The surface covered by this binder was a mostly helical face of the histidine-containing phosphotransfer protein from Hevea brasiliensis, where hydrophobic side chains lay among polar and charged ones beside an acidic loop. The 93-residue minibinder met it with two helices and the loop between them.

Target sequence: MENDPLRQQIATVKQSLLDEGTVEPHFFHLEQLQSPEDPNFLERAIGLLYTDSMKVTNDMERLLENQPVDFAAIIRLVQQLRGMSASLGAQKVKERVLALLGNCEQGHVERSKASLQVLKLELGTLKARLDPYFQLVRQARPANGAGGGPP

Starting binder sequence: SSDIKEIANSFRRFLLFLFPKFKKHSKEHDPVIVHVFEVILEEFPPEERKKFFKLVIEILEELMKEYSHEYSPVVEVFKEVMEELQKFMKEEE

Here is the predicted structure of the unmutated complex.
Amino acid sequence: MENDPLRQQIATVKQSLLDEGTVEPHFFHLEQLQSPEDPNFLERAIGLLYTDSMKVTNDMERLLENQPVDFAAIIRLVQQLRGMSASLGAQKVKERVLALLGNCEQGHVERSKASLQVLKLELGTLKARLDPYFQLVRQARPANGAGGGPP
Amino acid sequence: SSDIKEIANSFRRFLLFLFPKFKKHSKEHDPVIVHVFEVILEEFPPEERKKFFKLVIEILEELMKEYSHEYSPVVEVFKEVMEELQKFMKEEE
Repeated sequence: MENDPLRQQIATVKQSLLDEGTVEPHFFHLEQLQSPEDPNFLERAIGLLYTDSMKVTNDMERLLENQPVDFAAIIRLVQQLRGMSASLGAQKVKERVLALLGNCEQGHVERSKASLQVLKLELGTLKARLDPYFQLVRQARPANGAGGGPP
Repeated sequence: SSDIKEIANSFRRFLLFLFPKFKKHSKEHDPVIVHVFEVILEEFPPEERKKFFKLVIEILEELMKEYSHEYSPVVEVFKEVMEELQKFMKEEE
């Protein structure tokens, strides 16, 4: 109704994430899949990206250390990240994935290593920008407000 | 191509990991799932979109078969999603 300051803060943070291009609008459309039985669906969905990207980027790092580099294997992993980031609307991550893909397709080992590190940094930035949003969302729920207050 | 298969496998993971845990899935969620599919289609040139759609339908059919005896509500979710995607692709023609 009004004007709950916490809900206003949530709306402001959501708009800043959109304005920055951190996520595309369809990321927040996924909130429509949340329910009383699964109130944290979007947070769990982006958590899947974090978990999967950690595994995939670790695998890419190992593959890039091989002599010779198996770029076909690395490209398959990059396409997995492309699909995951597109599915969730993680716009900046997808852009870094596409840059990595281009370097891998050209067989540029050092450029691929560099763009992989930029991708990993972007994933960390995404998490750092989204974690405060989800903390606010949890605070807005009655159970989280009672049990999840700051120390 | 290999690109299409890997992206379709990512959509399969999205469906399998996230949706089978929803025992109370509602038809009001179907437009959101179709929108995710639509966003992924835009990664492909128009000539590859029907190929990607065919792979997604095959994935849904495999999931419905795999879960047919264990989780009847999950099978209904996959069936509803498949029907909505078929309607969406028919309208895109």

All structures and outcomes were computed, not measured, with each effect inferred by comparing predicted interfaces. Each variant was made from, and judged against, the best design so far, called the current lead.

The Leu18Ala substitution was predicted to help binding. In the binder's first helix, both leucine and alanine rested against target Phe41, so a methyl group seemed sufficient for this hydrophobic contact and may have fitted more easily. Binder His35 also gained a hydrogen bond to target His26. This variant became the current lead.

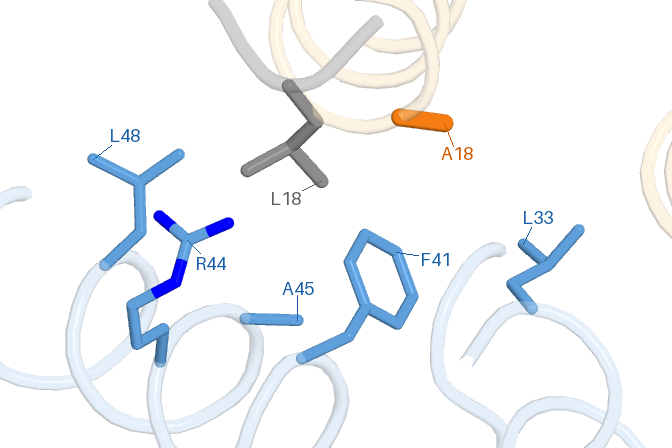
Leu18Ala, with the old side chain in gray, the new one in orange and target Leu33, Phe41, Arg44, Ala45 and Leu48 in blue. Dashes in these pictures mark polar contacts in a single prediction; the text counts only contacts that most of the models share.

Next to the current lead, the Ser10Met variant was expected to bind far worse. Binder Ser10, in the first helix, had lain against target Gly83 and Met84 and hydrogen-bonded to the backbone of target Gln80. The variant could not be placed reliably, perhaps because methionine needed more room than this close approach allowed.

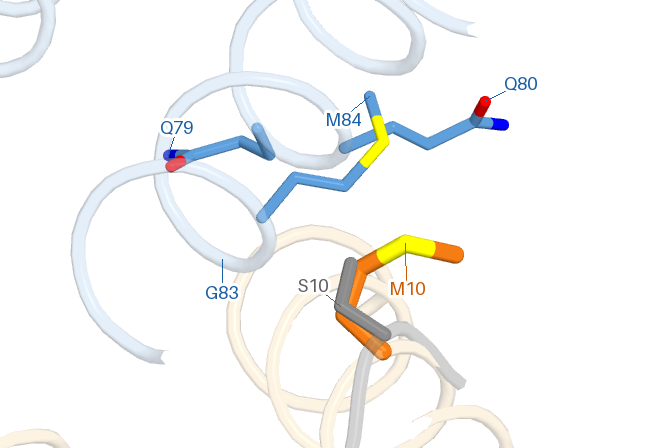
Ser10Met beside target Gln79, Gln80, Gly83 and Met84.

Predicted engagement of the target waned sharply with Glu43Thr. From the second helix, the glutamate had formed salt bridges with target Arg82 and Lys94, along with a backbone hydrogen bond to Arg82. No dependable binding arrangement emerged with threonine, which was presumably too short, and lacked the charge, to serve that basic pair.

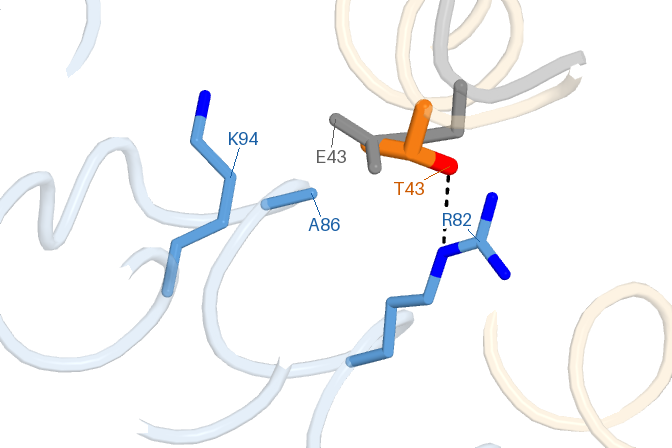
Glu43Thr beside target Arg82, Ala86 and Lys94.

Scoring Ala18Glu together with Ile33Val suggested much poorer binding. Binder Ala18 had touched target Phe41, and binder Ile33, in the second helix, had touched target Leu33. The variant's position on the target was uncertain. A charge beside the aromatic ring was a plausible cause, but neither substitution was tested alone.

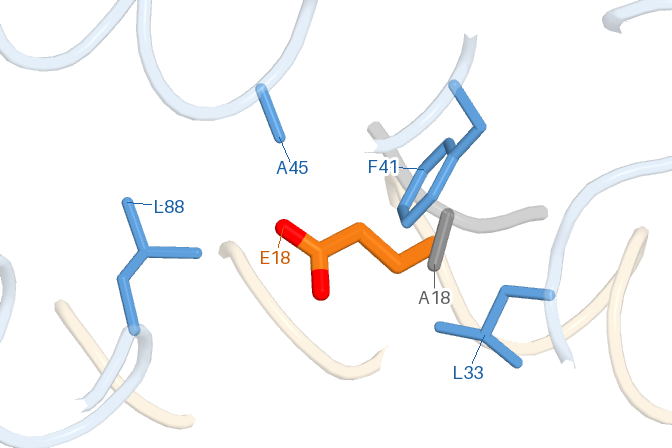
Ala18Glu beside target Leu33, Phe41, Ala45 and Leu88.

Relative to the current lead, Val36Thr was predicted to bind better. Threonine, similar in shape to valine, preserved this second-helix position's contacts with target His26 and Ser87 and added a hydrogen bond to His26. That bond may have outweighed the losses elsewhere, which included the bond from binder His35 to the same histidine. The substitution was carried forward.

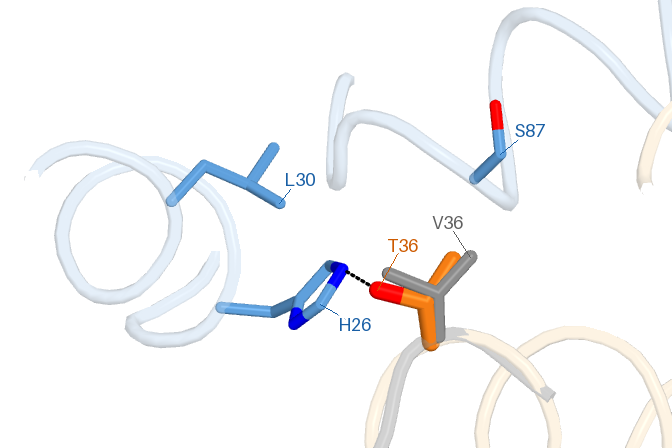
Val36Thr beside target His26, Leu30 and Ser87.

The computed effect of Lys23Glu on binding was strongly negative. From the binder's loop, lysine had made a salt bridge with target Asp38 and a hydrogen bond to the backbone of target Leu33. Glutamate kept no lasting contact and was probably repelled by the target's acidic loop.

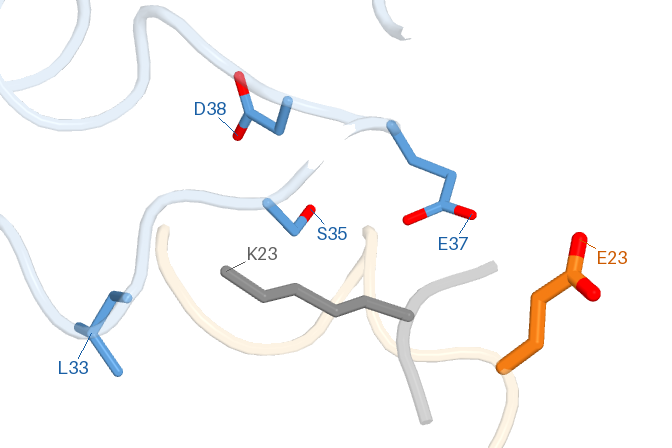
Lys23Glu beside target Leu33, Ser35, Glu37 and Asp38.

The His29Glu change, in the binder's second helix, was predicted to hurt binding badly. The histidine ring had leaned on target Leu33, and the variant gave no trustworthy complex. A carboxylate was likely a poor cover for that hydrophobic side chain.

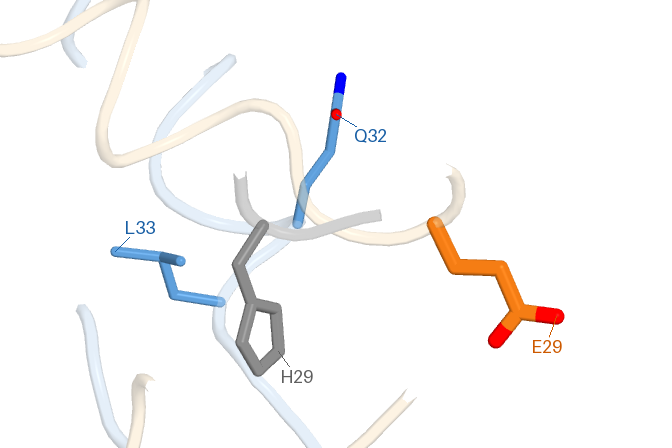
His29Glu beside target Gln32 and Leu33, with the variant laid onto the earlier design's pose.

Compared with the current lead, the Lys23Asn variant was modelled as binding worse. Asparagine lost the lysine's links to target Asp38 and Leu33 and held no others. Because it was neutral, the result suggested that losing those links was costly even without charge repulsion.

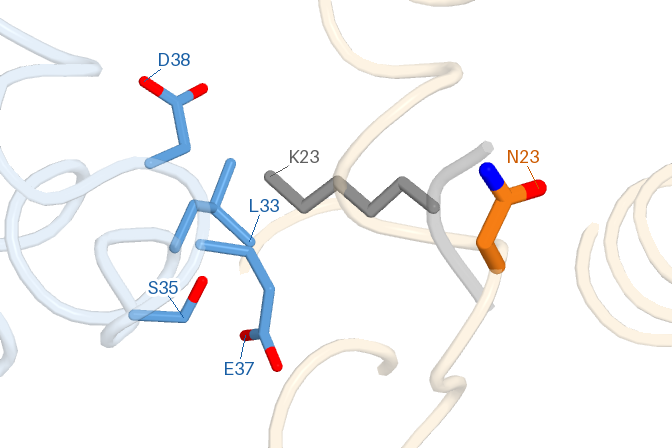
Lys23Asn beside target Leu33, Ser35, Glu37 and Asp38.

With Ala18Asn, computed engagement of the target fell steeply. Alanine had sat against target Phe41, whereas the asparagine variant found no convincing placement. Since the larger leucine had been accommodated here, polarity was a likelier problem than size.

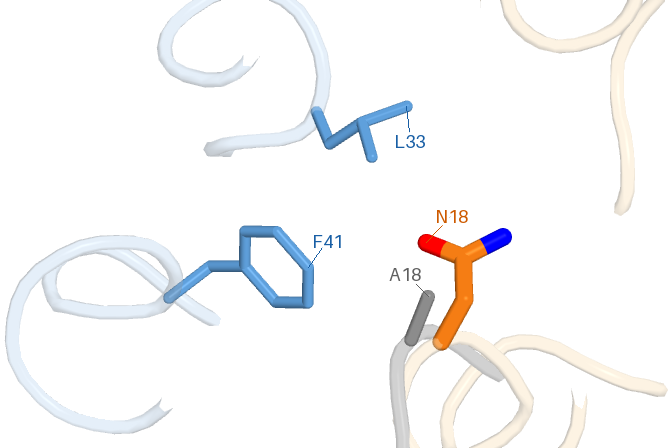
Ala18Asn beside target Leu33 and Phe41.

Evaluating Ile7Met pointed to better predicted binding. In the first helix, isoleucine had contacted target Gln79 and Arg82, while methionine contacted Arg82 and Gly83. Its flexible, unbranched chain may have settled more easily over the glycine. Although binder Glu6 lost its hydrogen bond to target Gln80 and binder Thr36 packed less against target His26, this variant became the current lead.

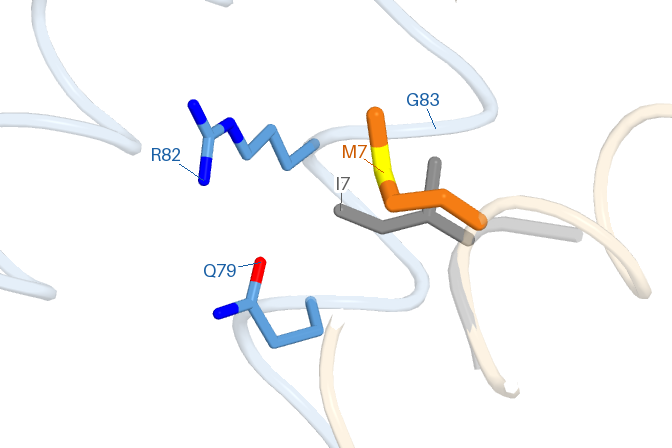
Ile7Met beside target Gln79, Arg82 and Gly83.

Relative to that lead, Phe17Tyr was expected to bind far worse. The first-helix phenylalanine had spread across target Phe41, Arg44, Ala45 and Leu48. Tyrosine kept a backbone hydrogen bond to Arg44 and gained a hydrogen bond to target Asp52, but packed only against Leu48. Accommodating the hydroxyl may have shifted the binder, whose loop also lost some contact with target Glu37 and Asp38.

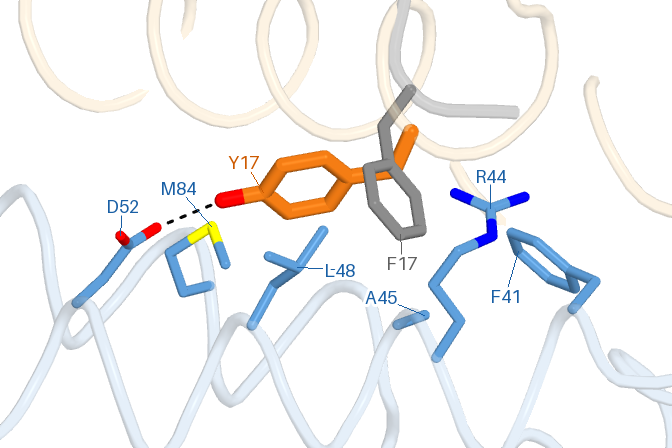
Phe17Tyr beside target Phe41, Arg44, Ala45, Leu48, Asp52 and Met84.

Lys23Glu, tried on the lead that now carried Met7, again had a strongly negative effect on predicted binding. The lysine's contacts with target Leu33, Glu37 and Asp38 disappeared, and neighbouring binder Phe22 parted from Glu37. Like charges again offered a reasonable explanation.

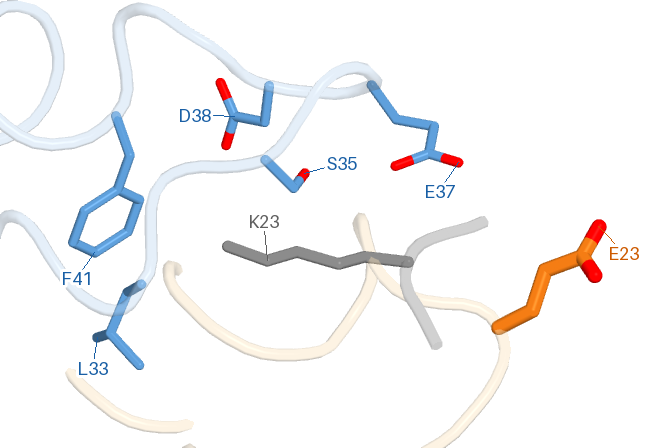
Lys23Glu beside target Leu33, Ser35, Glu37, Asp38 and Phe41.

The Val39Phe substitution greatly harmed modelled binding. In the second helix, valine had touched only target His26, while phenylalanine also reached target Glu24, Ala86 and Gly89. However, binder Phe14 lost target Leu33, binder Phe22 lost target Glu37, and binder Phe17 lost its backbone bond to target Arg44. The bulky ring may have gained local contact by levering the binder away elsewhere.

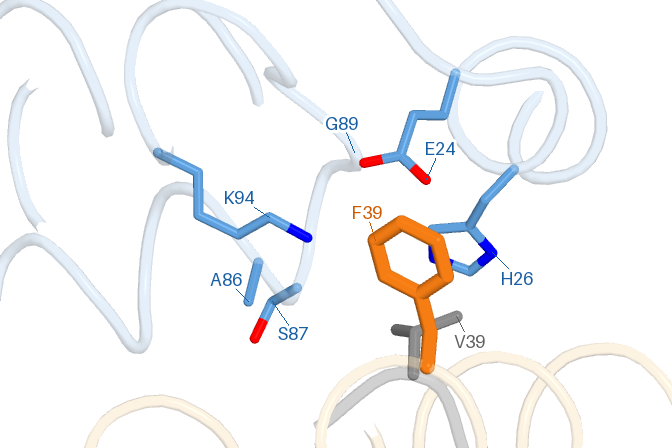
Val39Phe beside target Glu24, His26, Ala86, Ser87, Gly89 and Lys94.

Set against the current lead, the Val32Glu variant was predicted to bind much worse. This second-helix valine had nestled among target Leu30, Gln32 and Leu33. With glutamate the binder had no well-defined position, probably reflecting the cost of burying a charge against leucines.

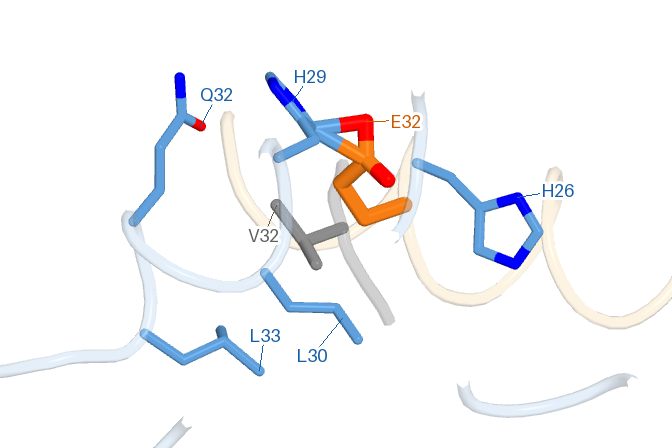
Val32Glu beside target His26, His29, Leu30, Gln32 and Leu33.

Expected engagement by the Lys23Ala variant weakened greatly. Alanine maintained none of the lysine's contacts with target Leu33, Glu37 or Asp38. Acidic, neutral polar and small replacements had all fared worse, implying that both the reach and the positive charge of lysine mattered.

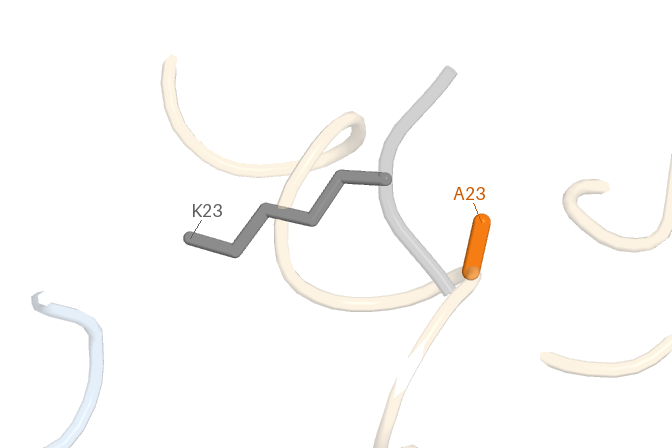
Lys23Ala, with the old binder laid onto the new pose and no target residue close enough to be drawn.

Scoring Phe17Ala combined with His35Glu suggested better predicted binding. Alanine gave up the ring's packing but retained the backbone hydrogen bond to target Arg44. In the second helix, where histidine had simply touched target His26, glutamate touched and hydrogen-bonded to both target His26 and target His29. Binder Glu6 also regained its bond to target Gln80. The new polar contacts may have compensated for the missing ring, but neither substitution could be credited alone. Both were carried forward.

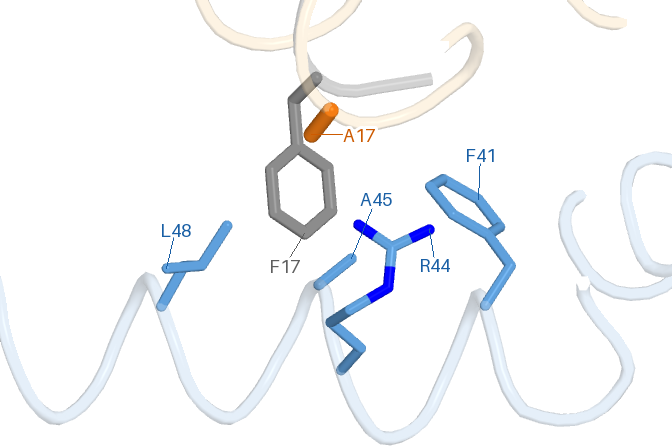
Phe17Ala beside target Phe41, Arg44, Ala45 and Leu48.

Relative to the current lead, Glu6Gln was predicted to bind about the same. In the first helix, glutamine stayed against target Arg76 and Gln79 but lost the contact and hydrogen bond with target Gln80. Neither that bond nor the negative charge appeared decisive, and the lead kept Glu6.

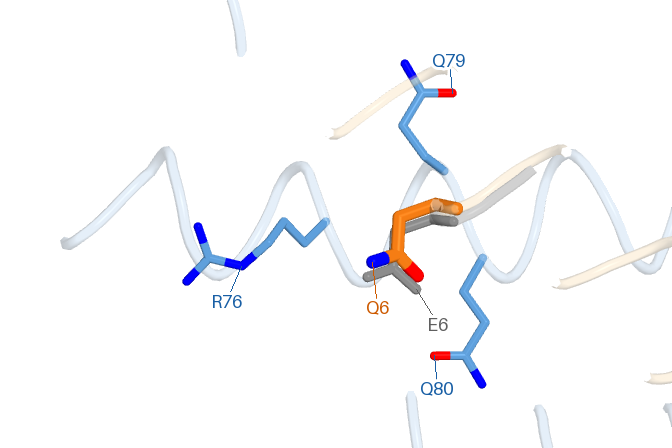
Glu6Gln beside target Arg76, Gln79 and Gln80.

The best design overall carried Ile7Met, Phe17Ala, Leu18Ala, His35Glu and Val36Thr. It was predicted to bind far better than the starting binder, and its interface was modelled with confidence.

Final binder sequence: SSDIKEMANSFRRFLLAAFPKFKKHSKEHDPVIVETFEVILEEFPPEERKKFFKLVIEILEELMKEYSHEYSPVVEVFKEVMEELQKFMKEEE

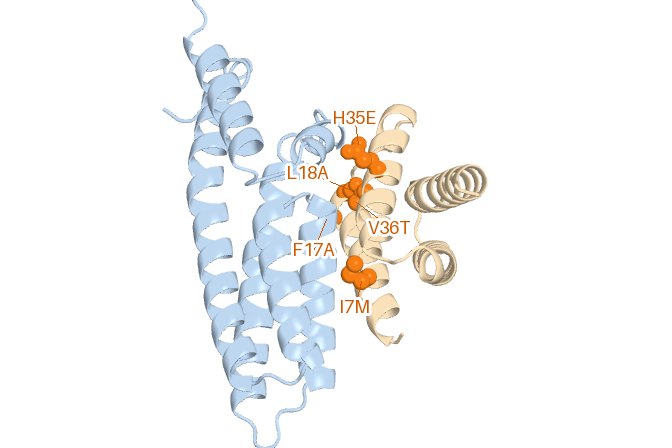
The whole final complex, with the target in pale blue, the binder in pale orange and the side chains that differ from the start as orange spheres.

Taken together, the predictions favored a binder with two charged anchors: Lys23 at the target's acidic Glu37 and Asp38, and Glu43 at its basic Arg82 and Lys94. Over the hydrophobic patch, they favored binder Ala18 against target Phe41, binder Val32 against target Leu30 and Leu33, and binder His29 against that same Leu33. Near target Gly83, the preferred binder residues were a small serine at position 10 and a flexible methionine at position 7. Around target His26, they were a compact Val39 and the hydrogen-bonding Thr36 and Glu35, the last supported only in combination with Ala17.

The predictions argued against acidic or amide side chains facing the hydrophobic patch, added bulk at binder positions 10 and 39, tyrosine at binder position 17, and removal of either anchor's charge. They favored side chains that suited their own site while leaving both anchors in place.